The target was the C-terminal OB-fold domain-containing protein ChsH2 from Pseudomonadota, of which the sequence used may be a single domain. The site lay across several beta strands, where hydrophobic side chains sit among polar and charged ones, and extended onto a neighbouring loop.

Target sequence: MENAKKSPLGVYNEHLQRGELAYQFSPEAGQPVFYPRVICPYTGSENLEWRISKGLGTVHATTVVHPAQGEPYNVCLVDLDEGFRLMSRVEDMDPMAVKIGQRVRFRAHHPGGDEAPIPVFTALEG

The binder was a nanobody, which began as: EVQLVESGGGLVQAGGSLRLSCVASGIDIEHDMIAWYRQPPGNERDWVATIHGRMTITADSVKGRFTVSRDNAKNTLYLQMNSLEPEDTATYYCWDEDRRIWGQGTLVTVSS

In silico complex, binder last:
Amino acid sequence: MENAKKSPLGVYNEHLQRGELAYQFSPEAGQPVFYPRVICPYTGSENLEWRISKGLGTVHATTVVHPAQGEPYNVCLVDLDEGFRLMSRVEDMDPMAVKIGQRVRFRAHHPGGDEAPIPVFTALEG
Amino acid sequence: EVQLVESGGGLVQAGGSLRLSCVASGIDIEHDMIAWYRQPPGNERDWVATIHGRMTITADSVKGRFTVSRDNAKNTLYLQMNSLEPEDTATYYCWDEDRRIWGQGTLVTVSS
Repeated sequence: MENAKKSPLGVYNEHLQRGELAYQFSPEAGQPVFYPRVICPYTGSENLEWRISKGLGTVHATTVVHPAQGEPYNVCLVDLDEGFRLMSRVEDMDPMAVKIGQRVRFRAHHPGGDEAPIPVFTALEG
Repeated sequence: EVQLVESGGGLVQAGGSLRLSCVASGIDIEHDMIAWYRQPPGNERDWVATIHGRMTITADSVKGRFTVSRDNAKNTLYLQMNSLEPEDTATYYCWDEDRRIWGQGTLVTVSS
């Protein structure tokens, strides 16, 4: 059944394949809903609409992870202008230079092979 | 009924440790973005740490001293607080970002 009909995560990933950051919106609650789901967490209904983010956001929180092997990398919380938050990373800059309040732009990252794309962010202005 | 209930707060000497718990009921928090915030006396709530999936992020002010974790079998979020300082004195709150609900809070008092 799910193979013939896309799950919410499937819809989200299809948008990411096209370079789009999709999110859901609850018209009853007047609120965005992020992390794709069938049931609105505010109302308990299935009345959720798909929308496409403009991809602009602000770093709410940031840290640098120093793995035992490999390069340090950034982990951040990003507040999208549409009013939802996601955990991601800022790429194409020194991970130690990412700052709270920094403006960022979404980019779909394609790991290759059969893996689903993931959202990442880059500095909006260089 | 959906609720988050914090516990584990109390009075502790500077340099000591505490582990806070946030037990969720009525929801499964495994896939939610869940965070700890704290409100020092007379101040606004400050973000402390967030967990989503296997990824965690902590505020620089507590990095290396506080660790957030989750036990999915117990539907519980934890905050391990080490090397406590008087400045860590606050009411600590659990927050579910996806559902936008707060717990009731647990008071931590760190004496010098």

Nothing was measured in a laboratory: every structure and outcome here was computed by a model. Residues are numbered sequentially along each chain, not by an antibody scheme.

In the starting complex, the binder's M33 in CDR1, W47 in the framework, and T50, H52, M55 and I57 in CDR2 covered the strand surface around the target's V75, L77 and M87. The binder's D32 and D98 formed salt bridges with target R37 in the loop, and its E97 formed one with target R85.

The first mutant, D to L at position 98 in CDR3, was less likely to bind, by the model. Leucine could not replace the aspartate's salt bridge with target R37, which may explain the loss. The complex was too uncertain to show what the leucine did instead.

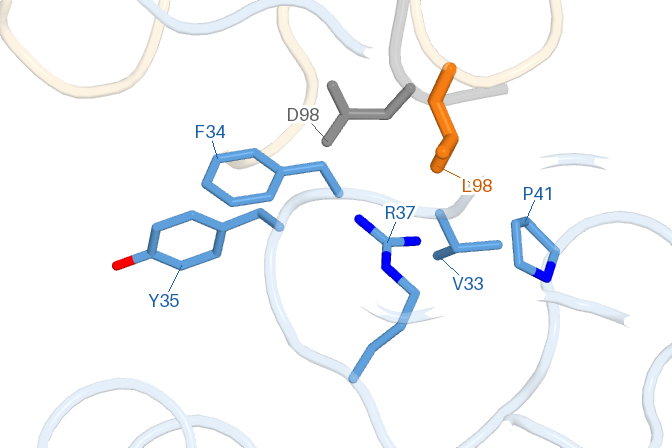
D to L at position 98 is shown near target Y35, R37 and P41, with the old side chain gray, the new one orange and the target's residues blue. In every panel, a dashed line is a polar contact in that particular model; the text counts only contacts that most of the models share.

Changing I to L at position 57 in CDR2 and R to V at position 99 in CDR3 lowered the predicted likelihood of binding. I57 had lain against target A61, T62, T63, V75, C76 and L77, whereas leucine reached only T63, V75 and C76. Valine removed a positive charge from beside target R37 and touched P41, while the binder's M33 lost contact with target R85. A poorer fit of leucine to the strands seemed the likelier cause, though the changes were not separated.

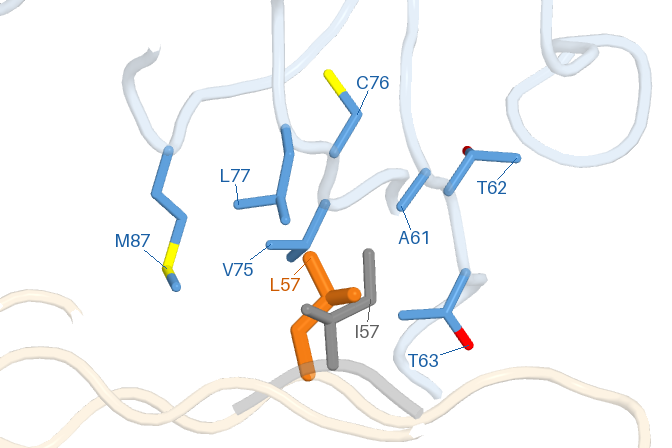
I to L at position 57 is shown among target A61, T63, V75, C76 and L77.

With H to F at position 52 and I to H at position 57, both in CDR2, the model found binding far less likely. H52 had rested on target M87, and I57 on the strand patch around V75. No reliable arrangement emerged for the mutant. A polar histidine may have suited that largely hydrophobic patch badly, but the phenylalanine could also have contributed.

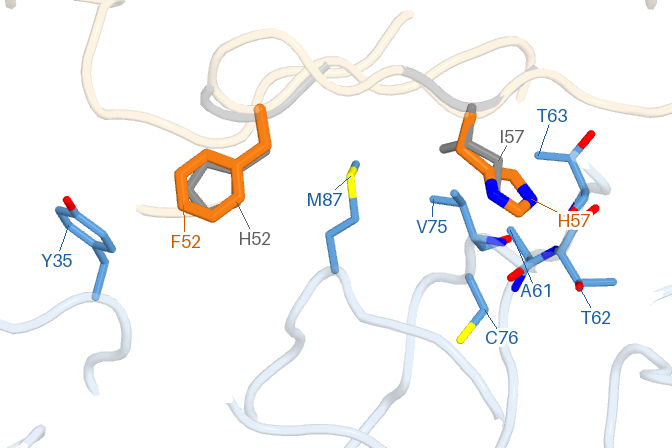
I to H at position 57 and H to F at position 52 are laid onto the earlier design's pose, near target Y35, T63, V75 and M87.

A mutant combining T to V at position 50 in CDR2 with R to N at position 100 in CDR3 was also much less likely to bind, by the model. T50 had touched target L77 and M87. R100 had lain against target Y42 and hydrogen-bonded to Q31, Y42 and the backbone of G83. Asparagine was probably too short to span those partners, but without a dependable structure neither change could be singled out.

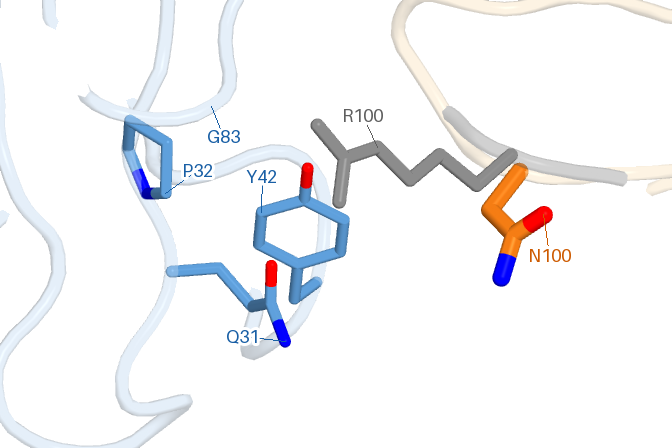
R to N at position 100 is laid onto the earlier design's pose, beside target Q31, Y42 and G83.

On its own, D to I at position 98 made predicted binding far less likely. As with leucine, the charge that paired with target R37 was gone and the model could not settle on a placement. Both results suggested that a purely hydrocarbon side chain was a poor substitute beside this arginine.

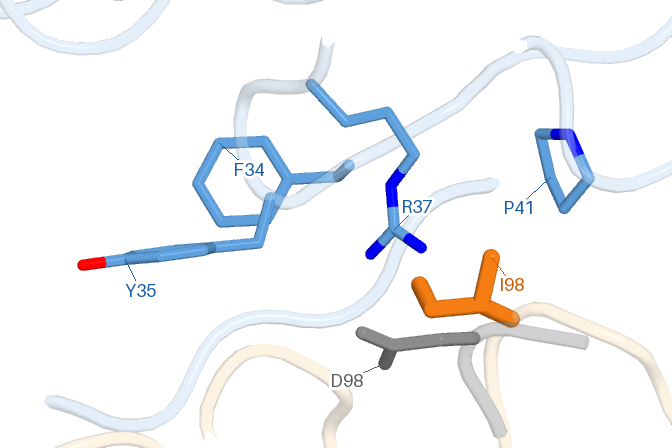
D to I at position 98 is shown with target F34, Y35, R37 and P41.

Next came M to E at position 33 in CDR1 with D to G at position 98, and the modelled chance of binding fell sharply. M33 had nestled against target L77, R85, L86 and M87. The mutant's contacts could not be read, but it plausibly paid for putting a charge on a mostly nonpolar surface, for losing the salt bridge from position 98 to target R37, or for both.

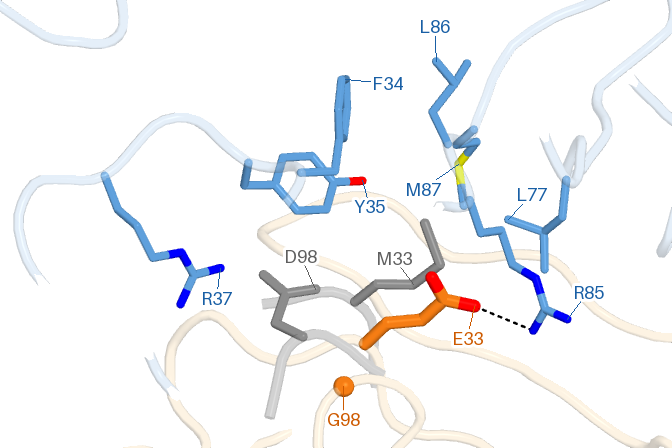
M to E at position 33 and D to G at position 98 are shown with target R37, L77, R85, L86 and M87.

Changing A to M at position 59 in CDR2 and R to F at position 99 gave a design more likely to bind, by the model. Position 59 had no consistent target contact before or after. Phenylalanine lay against target P41, where arginine had held a positive charge near R37, so relief of repulsion and ring packing on proline were plausible benefits. The binder's D60 and the backbone of its T58 gained hydrogen bonds to target T63, while I57 left target A61. With both changes, this mutant replaced the start as the best design so far.

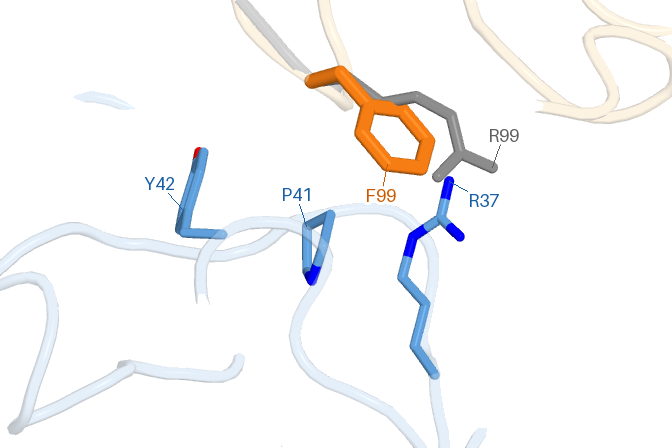
R to F at position 99 is shown beside target R37, P41 and Y42.

On that background, H to W at position 31 in CDR1 with F to I at position 99 reduced the computed likelihood of binding. Tryptophan reached target Y35, where histidine had made no lasting contact, and isoleucine still touched P41. The binder's I57 regained target A61, but hydrogen bonds were lost from its Y37 to target H60 and from its T58 and D60 to target T63. The added packing apparently did not make up for what was lost.

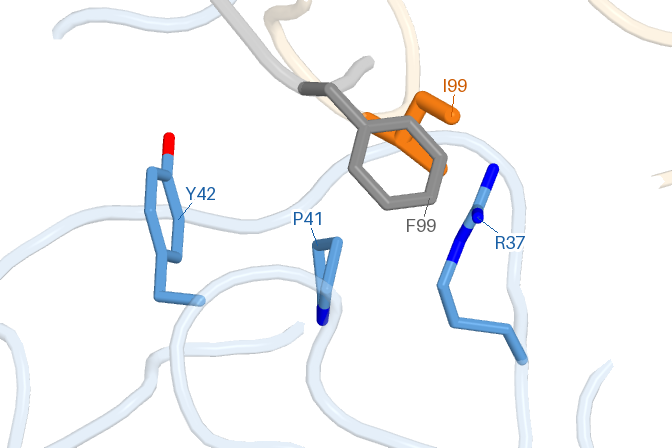
F to I at position 99 is shown beside target R37, P41 and Y42.

The pairing of M to E at position 33 and I to K at position 57 left the nanobody far less likely to bind in the prediction. M33 had been against target R85, L86 and M87, and I57 against T62, T63, V75, C76 and L77. No trustworthy complex was obtained. Both changes put charges where nonpolar side chains had covered the strands, and burying those charges was probably costly.

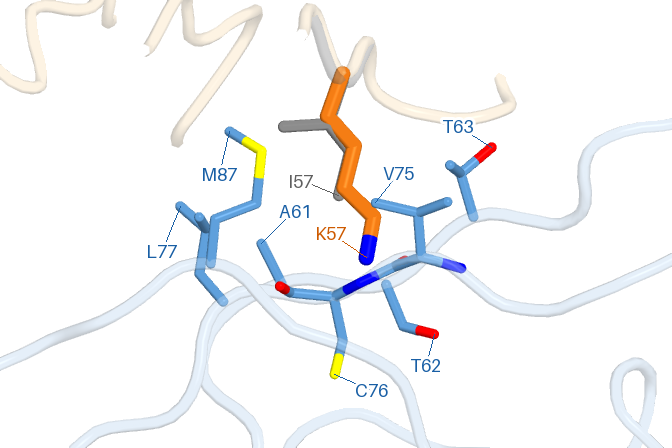
I to K at position 57 is laid onto the earlier design's pose, among target T63, V75, C76 and L77.

When F to I at position 99 was made alone, the model judged binding less likely. Isoleucine kept the contact with target P41, yet the binder's T58 lost its backbone hydrogen bond to target T63, and its R100 lost those to Q31 and Y42. This isolated a preference for phenylalanine over isoleucine, perhaps because the flat ring seated CDR3 better against the target loop.

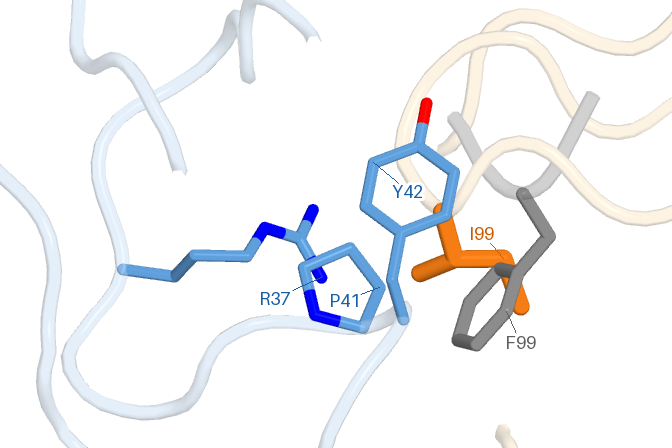
The single change of F to I at position 99 is shown with target R37, P41 and Y42.

For T to V at position 50 together with D to K at position 98, the predicted chance of binding dropped steeply. T50 had touched target L77, and D98 had paired with R37. The model gave no firm placement, though lysine would be expected to repel that arginine. Valine at position 50 had now appeared in two poor mutants, never alone, so its own effect remained unknown.

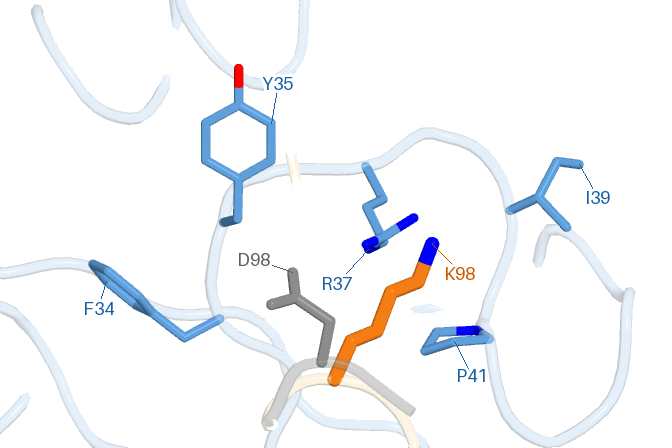
D to K at position 98 is laid onto the earlier design's pose, near target Y35, R37, I39 and P41.

A mutant with T to Y at position 58 in CDR2 and D to G at position 98 was less likely to bind, by the model. Tyrosine only grazed target T63, to which the threonine's backbone had been hydrogen-bonded. Glycine gave up the salt bridge with target R37 but made a backbone hydrogen bond to Y42. The binder's R100 lost its own bond to Y42, and its H52 came against target Y35. The contacts did not show which change cost more.

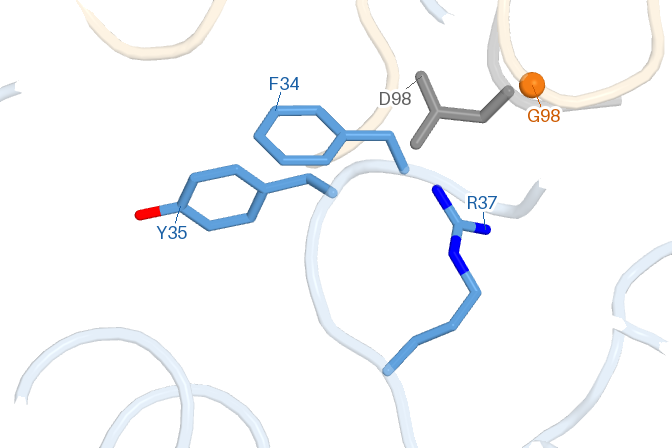
D to G at position 98 is shown with target F34, Y35 and R37.

Changing D to T at position 98 and R to K at position 100 raised the modelled likelihood of binding. In place of the salt bridge with target R37, threonine fitted against P41 and Y42 and made a backbone hydrogen bond to Y42. Lysine lost the arginine's hydrogen bonds and merely brushed target G83. The binder's F99 gained contact with target Y42, and its H52 with Y35. Closer packing on the loop appeared to outweigh the lost polar contacts, and both changes passed into the best design so far.

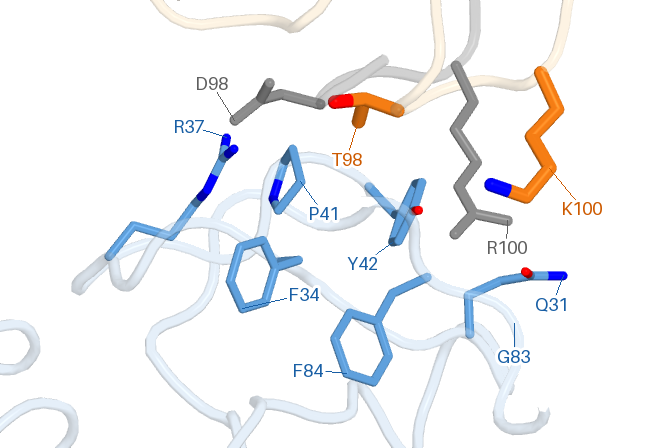
D to T at position 98 and R to K at position 100 are shown with target Q31, R37, P41, Y42 and G83.

From there, H to F at position 52 with T to D at position 98 made binding less likely in the model. Phenylalanine kept target Y35 and added M87. Aspartate recovered the salt bridge with R37 but lost the threonine's hold on P41 and Y42. The binder's F99 also left target Y42, although its K100 moved onto that ring and its M33 onto M87. The result fitted a preference for threonine in this setting, but an effect of F52 could not be excluded.

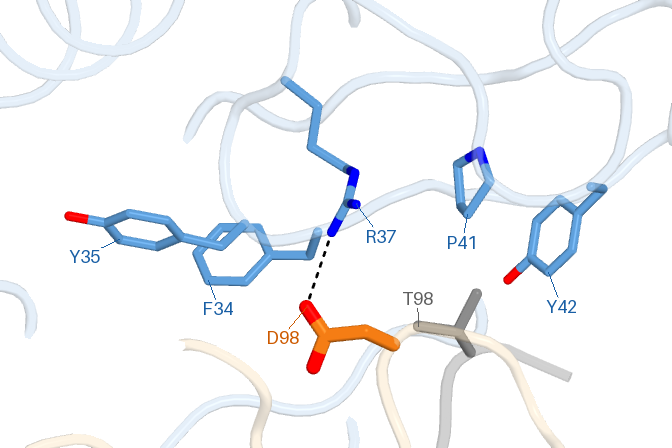
T to D at position 98 is shown near target R37, P41 and Y42.

After the single change of E to Y at position 97 in CDR3, the nanobody was predicted to be far less likely to bind. Glutamate had lain along target R85 and formed a salt bridge with it, despite the nearby negative charge of D79. The tyrosine mutant could not be placed with confidence. Loss of the charge pair, the bulk of the ring, or both probably outweighed any relief of repulsion.

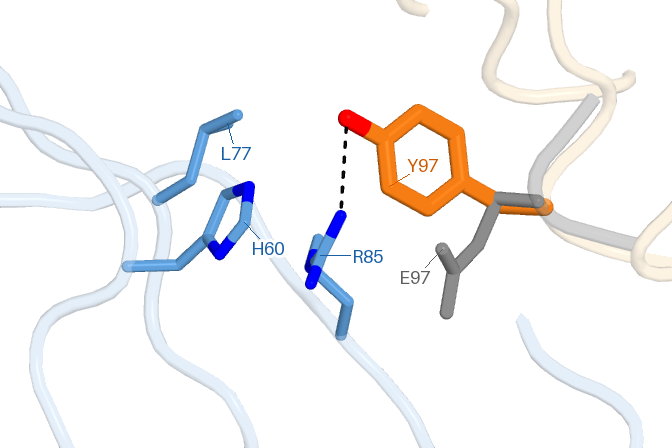
E to Y at position 97 is shown with target H60, L77 and R85.

Changing I to M at position 57 made the design more likely to bind, by the model. Isoleucine had by now been touching target T63, V75, L77 and M87. Methionine kept these and added A61 and C76, although the binder's K63 lost its hydrogen bond to the backbone of target V64. The longer, flexible side chain probably followed the strand surface more closely while remaining nonpolar. This became the best design so far.

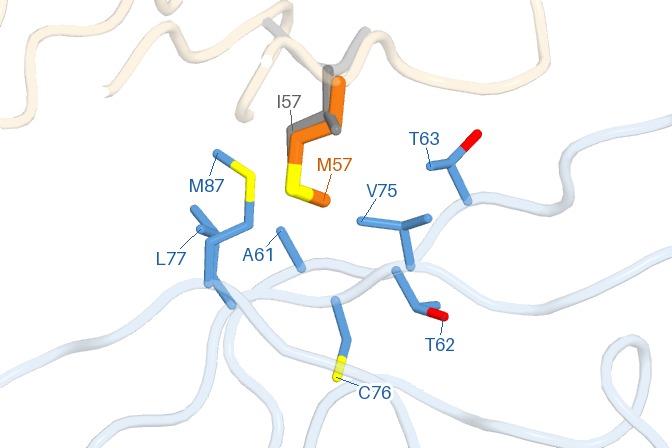
I to M at position 57 is shown among target A61, T63, V75, C76, L77 and M87.

With T to Y at position 58 and T to M at position 98, the computed chance of binding went down. Tyrosine kept the backbone hydrogen bond to target T63, and methionine kept the threonine's contacts while adding V33, so the local contacts did not explain the decline. Elsewhere, the binder's M57 left target A61, and its K63 took over from D60 in lying against target T63 and bonding to the V64 backbone. That shift may have mattered, and neither change was kept.

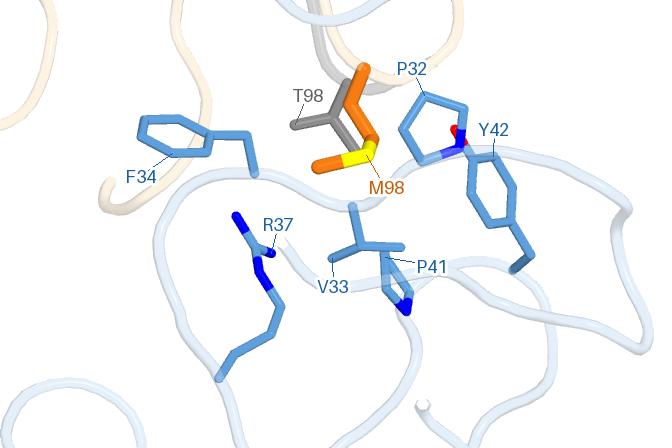
T to M at position 98 is shown with target V33, R37, P41 and Y42.

The best design overall carried I to M at position 57, A to M at position 59, D to T at position 98, R to F at position 99 and R to K at position 100. By the model, it was far more likely to bind than the start, and its interface was confidently predicted.

Final sequence: EVQLVESGGGLVQAGGSLRLSCVASGIDIEHDMIAWYRQPPGNERDWVATIHGRMTMTMDSVKGRFTVSRDNAKNTLYLQMNSLEPEDTATYYCWDETFKIWGQGTLVTVSS

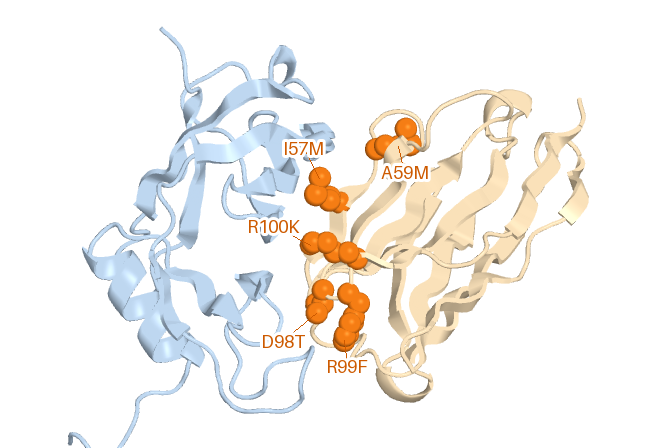
The whole final complex is shown with the target pale blue, the binder pale orange and the side chains that differ from the start as orange spheres.

On the strands, the predictions favored nonpolar cover over target A61, V75, C76, L77 and M87, supplied by the binder's M33, W47, T50, M55 and M57. Methionine was the best residue tried at position 57. Around this patch they favored an acidic E97 against target R85, and the best design kept D32 paired with target R37, Y37 bonded to H60 and R85, and T58, D60 and K63 bonded to target T63. On the loop at target P41 and Y42, they favored an aromatic ring at binder position 99 and a small, polar threonine at position 98, the latter tested only alongside K100. Neither K100 nor M59 had a demonstrated benefit of its own.

The predictions argued against leucine or isoleucine at binder position 98, isoleucine at 99 and tyrosine at 97, each tested alone. On the weaker evidence of paired changes, they also discouraged charged or polar side chains at 33 and 57, tyrosine at 58, and a positive charge beside target R37.